The target is an RNA polymerase sigma subunit from Bacillus, or possibly one domain of it. The site is a mostly helical surface that combines histidines and a lysine with several acidic side chains.

Target sequence: MGSATNRPDQHRKYEADYKLNDSEGVRSLLRDYHKLCHSRINGDYAASDILLDLEDAIDAAMLTALQKRALTLIYIEDLTQREAADEMGIERSVVSKHVTAAVNKIAEIYAYWADRGEGYCVN

The starting design is a helical minibinder of 94 residues: SKELEKVKDENMRLIGKIEIKSAKMLELAKGDKEAEEFTKAFIEELQKKLEEFLEAVEKKDLKKLEEIKKELSEMLSIANKTLKELKKKARANQ

Nothing here comes from an assay: the structures and all effects on binding are computed predictions.

At the start, the binder engages mainly through helix 1. Its Asp9, Met12 and Ile15 cover target Lys35 and His38, while its Lys17 and Ile20 lie against target His34. Salt bridges join binder Arg13 to target Asp32, and binder Lys17 and Lys21 to Asp78 in a target loop. From helix 3, binder Lys87 pairs with target Glu87. Each mutant is built on the running best and compared with it.

Against the starting design, K17E is predicted to leave a poorer binder. Binder Lys17 rests on target His34 and pairs with target Asp78, whereas the glutamate mutant has no reliable modelled pose. Bringing a negative charge toward Asp78 probably turns attraction into repulsion.

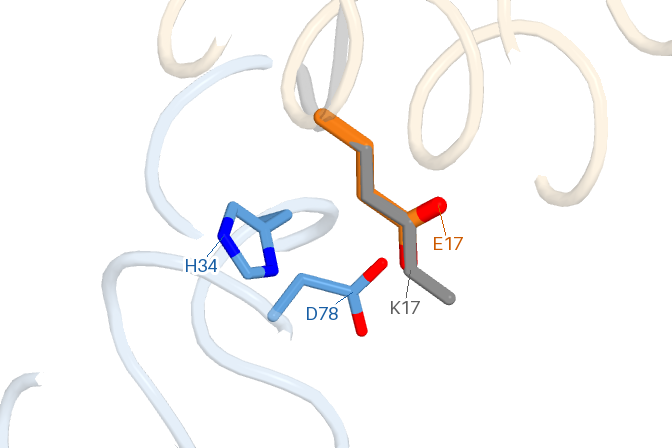
K17E laid onto the earlier design's pose, with the old side chain gray, the new one orange, and target His34 and Asp78 blue. Here and below, any dashes link polar atoms that lie close in one sampled model; the text goes by what most predictions agree on, which may be fewer bonds.

The G16A mutant is predicted to bind the target worse. Binder Gly16, in helix 1, only grazes target His34, and with alanine the binder cannot be placed with confidence. Glycine may be useful here because it lets the helix approach closely, leaving little room even for a methyl group.

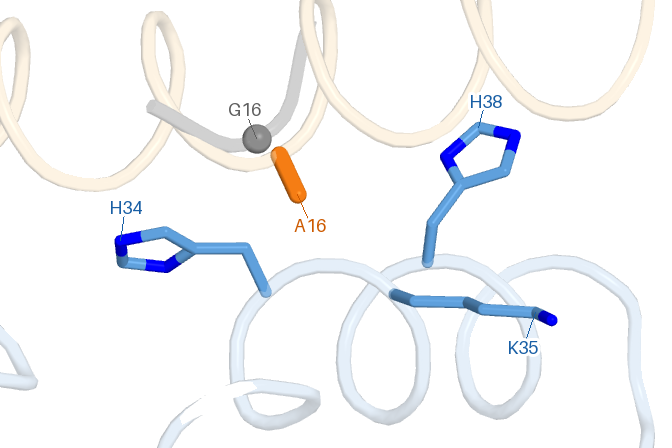
G16A beside target His34, Lys35 and His38.

Mutant I15L is classed as strongly enhancing predicted affinity. Both isoleucine and leucine at this helix 1 position lie against target His38, so the contacts alone do not explain the gain. Leucine branches farther from the backbone and generally suits a helix better, and it may also fit the histidine ring more comfortably. I15L is carried forward.

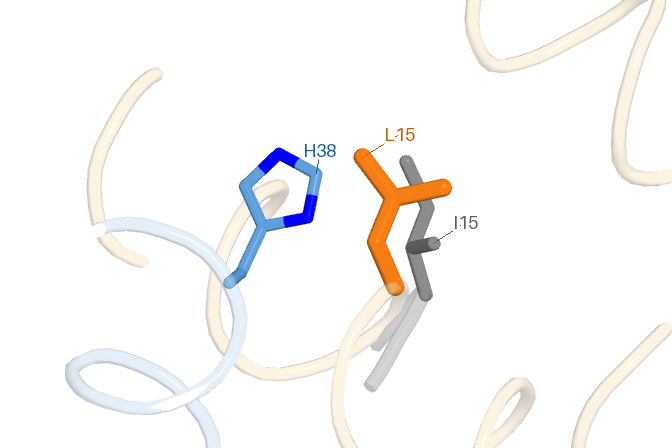
I15L beside target His38.

With K21R, predicted binding suffers badly. Binder Lys21 packs against target Asp78, forms a salt bridge with it, and hydrogen-bonds to the target backbone at Glu77 and Asp78. Arginine keeps the charge but yields no dependable pose. Its broad, flat guanidinium group may not fit where lysine's compact amine does.

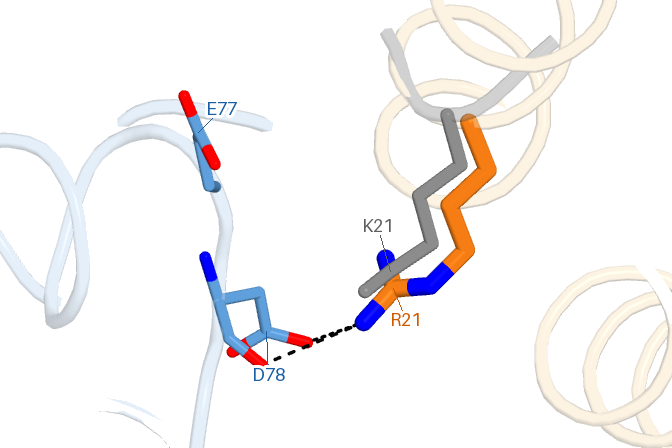
K21R with target Glu77 and Asp78.

Mutant M12L behaves in the model as a severely compromised binder. Leucine still touches target Lys35 and His38, as methionine does, but farther along the binder Ile20 loses its packing against target Tyr33 and Lys24 loses its salt bridge to target Glu77. The shorter, branched side chain may change how the whole helix sits.

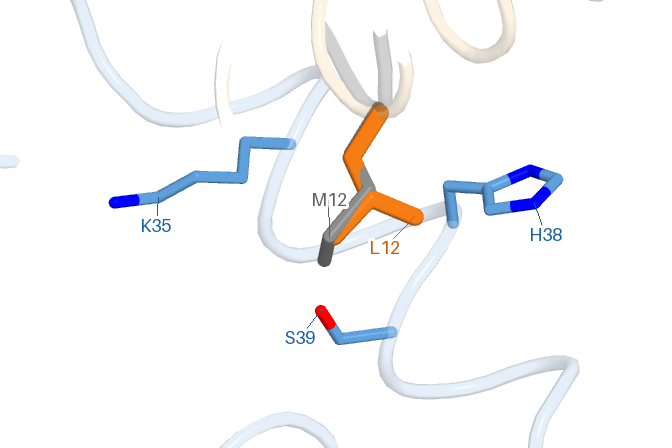
M12L with target Lys35, His38 and Ser39.

Against the running best, M12Y is predicted to give a far poorer binder. Methionine's fit against target Lys35 and His38 gives way to an uncertain pose. Taken with the leucine result, this suggests that the spot suits a slender, flexible chain better than a branch or a ring.

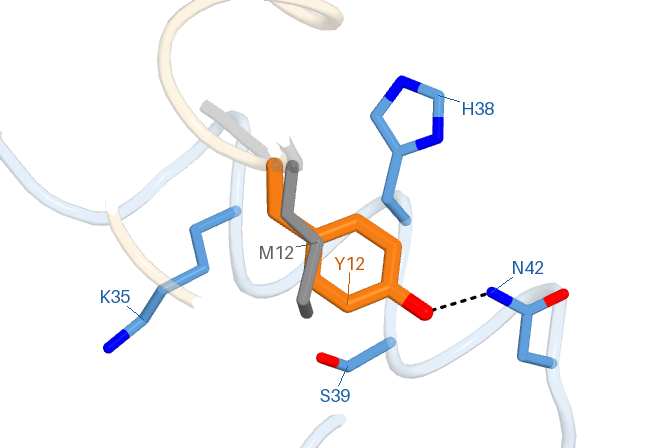
M12Y with target Lys35, His38, Ser39 and Asn42.

The D9Y mutant is expected to bind much worse. In the running best, binder Asp9 both touches target Lys35 and forms a salt bridge with it. Tyrosine keeps the packing and adds a hydrogen bond to target Asp32, but that apparently does not repay the lost charge pair.

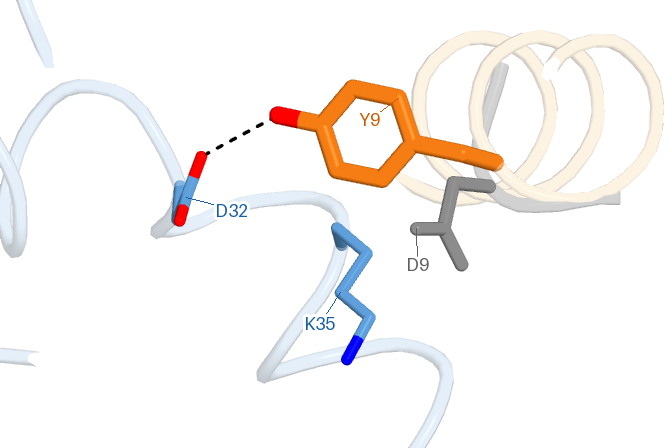
D9Y beside target Asp32 and Lys35.

Mutant K21N is classed as sharply reducing computed affinity. Asparagine makes no lasting contact with the target, and is probably too short to reach Glu77 and Asp78 as lysine does. The salt bridges from binder Lys24 to target Glu77 and from binder Lys87 to target Glu87 also disappear. Since arginine fares badly too, position 21 seems to need lysine's particular combination of reach, charge and shape.

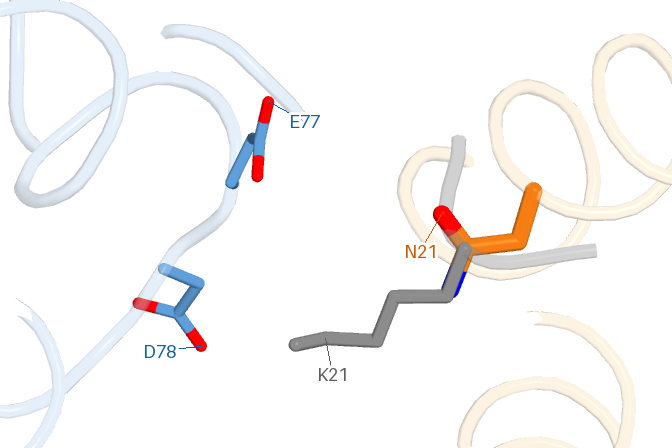
K21N with target Glu77 and Asp78.

With K17R, modelled binding suffers greatly. Arginine could in principle pair with target Asp78 as lysine does, yet no trustworthy pose emerges. Its larger head group may be awkward to accommodate between target His34 and Asp78.

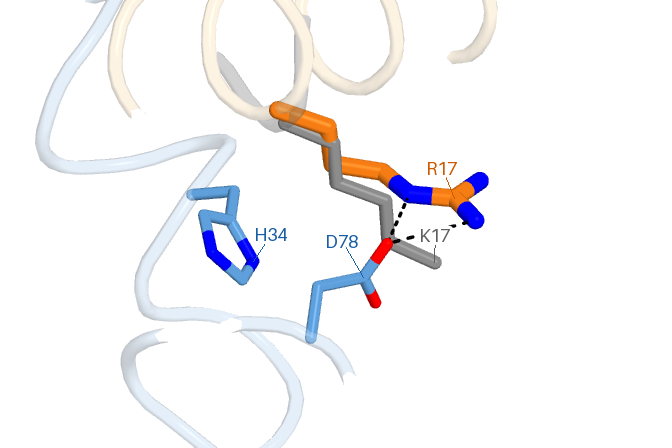
K17R with target His34 and Asp78.

Mutant I20Y behaves as an improved binder in the prediction. Binder Ile20 lies against target Tyr33 and His34, while tyrosine keeps His34 and exchanges Tyr33 for target Ile76 and Glu77. The longer aromatic side chain spans these separate stretches of the target, which plausibly outweighs the loss of the salt bridges from binder Lys24 to target Glu77 and binder Lys87 to target Glu87. The running best becomes I15L+I20Y.

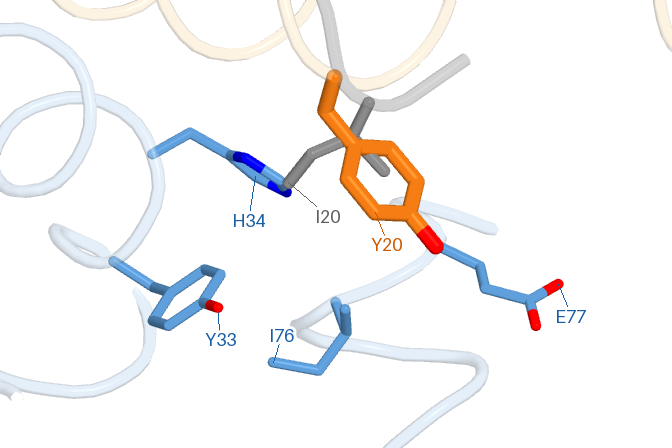
I20Y among target Tyr33, His34, Ile76 and Glu77.

Against this running best, K17E is predicted to leave a much poorer binder. Binder Lys17 still meets target His34 and Asp78 alongside the new tyrosine, and glutamate again leaves the pose unresolved. The altered packing nearby does not seem to offset a reversed charge facing Asp78.

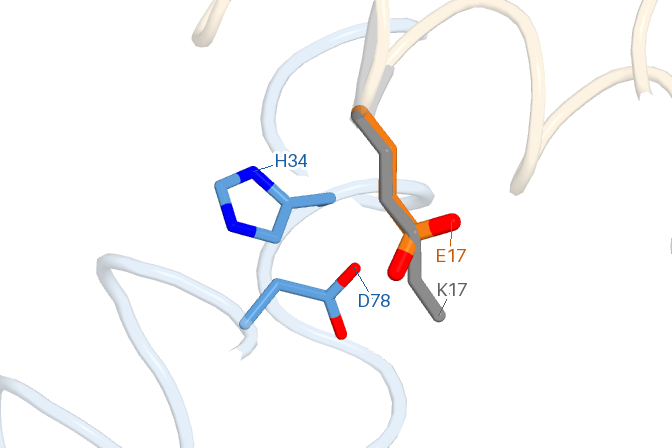
K17E laid onto the earlier design's pose, beside target His34 and Asp78.

The G16L mutant is computed to bind far worse. Binder Gly16 now brushes target His34 and His38, and leucine produces no convincing bound arrangement. As with alanine, crowding is the likely cause. A residue that makes little contact does not necessarily mark a space that can be filled.

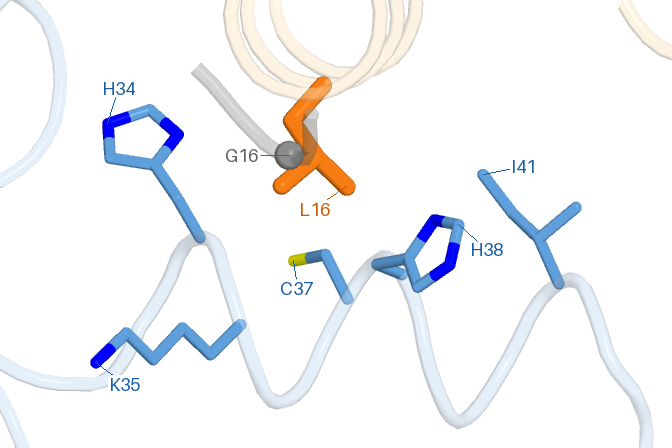
G16L among target His34, Lys35, Cys37, His38 and Ile41.

Mutant L50N is classed as enhancing predicted affinity. Binder Leu50, in helix 2, makes only glancing contact with target His38, and asparagine is similarly light against target His38 and Asn42. A small amide may suit this polar edge better than a hydrophobic group, though such faint contacts do not establish a cause. The running best becomes I15L+I20Y+L50N.

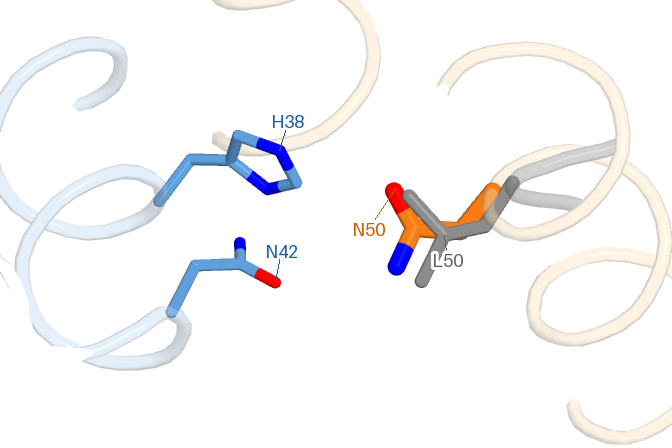
L50N near target His38 and Asn42.

With K17E on this background, predicted binding suffers heavily. The lysine's packing against target His34 and its salt bridge to target Asp78 are once more replaced by a pose too uncertain to read. The same direction of change on different backgrounds supports charge repulsion as the explanation.

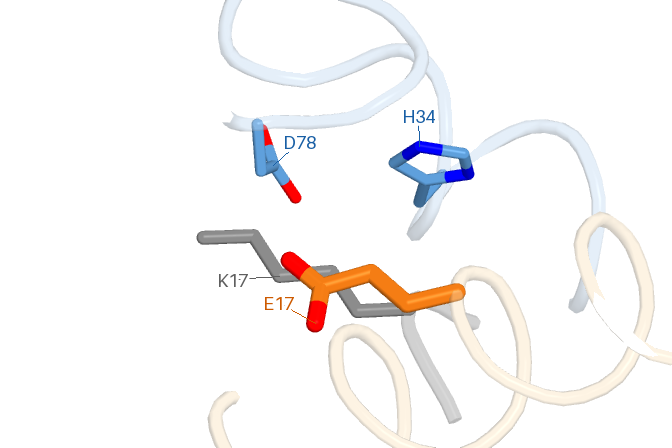
K17E with target His34 and Asp78.

Mutant K17R behaves in the model as a compromised binder. This time arginine has a defined position, touching target His34 and Asp78 and keeping the salt bridge. These contacts match lysine's and do not account for the decline, which may reflect a less favorable geometry for the bulkier group.

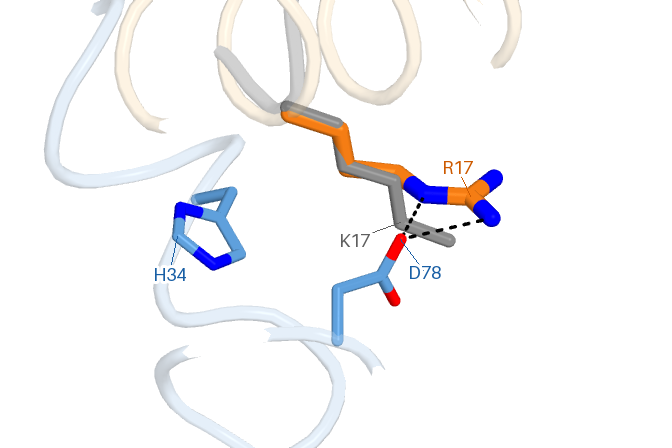
K17R beside target His34 and Asp78.

Against the running best, K17Y is predicted to give a far poorer binder. Tyrosine preserves the packing against target His34 and Asp78 but cannot form the salt bridge, and binder Lys84 in helix 3 also loses its pairing with target Glu83. Packing without positive charge appears insufficient at position 17.

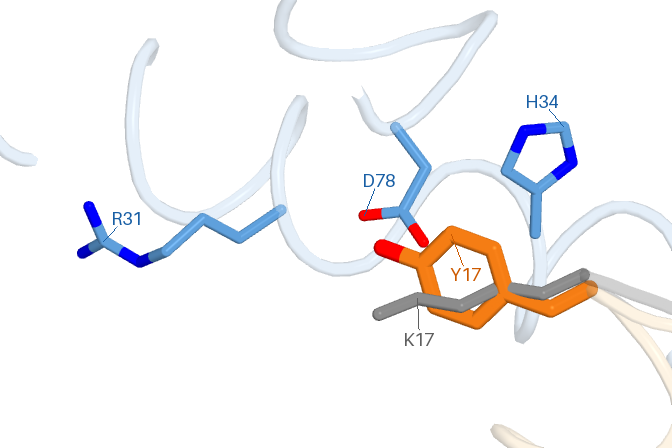
K17Y with target Arg31, His34 and Asp78.

The best design overall is I15L+I20Y+L50N. It has a confidently modelled interface and is predicted to bind far better than the start.

Its sequence: SKELEKVKDENMRLLGKIEYKSAKMLELAKGDKEAEEFTKAFIEELQKKNEEFLEAVEKKDLKKLEEIKKELSEMLSIANKTLKELKKKARANQ

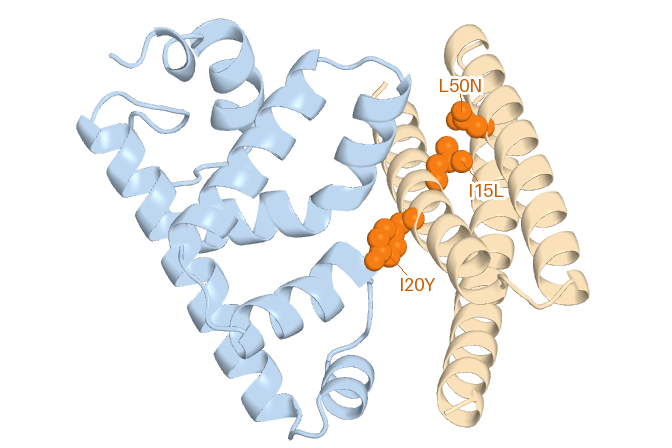
The whole final complex, with the target pale blue, the binder pale orange, and the side chains changed by I15L+I20Y+L50N as orange spheres.

The predictions favor a binder whose helix 1 fits closely over target His34, Lys35 and His38. That means flexible Met12 against Lys35 and His38, leucine at position 15 against His38, and glycine at 16, where space appears tight. Tyrosine at binder position 20 extends the packing from target His34 to Ile76 and Glu77. At the margin, in helix 2, asparagine is preferred to leucine at position 50.

Around this patch, the predictions favor complementary charges: binder Lys17 and Lys21 on target Asp78, with Lys21 also bonding to the backbone of target Glu77, and binder Asp9 on target Lys35. The final model also links binder Arg13, Lys84 and Lys87 to target Asp32, Glu83 and Glu87 respectively, and has binder Glu19 hydrogen-bonding to target His38. No substitution tests those positions, and Arg13 also sits near the like charge of target Lys35.

The changes to avoid, by these predictions, are added bulk at binder position 16, leucine or tyrosine at 12, tyrosine in place of the acid at 9, and loss or reversal of the positive charge facing target Asp78. Even arginine is disfavored at 17 and 21, so side-chain shape appears to matter there along with charge.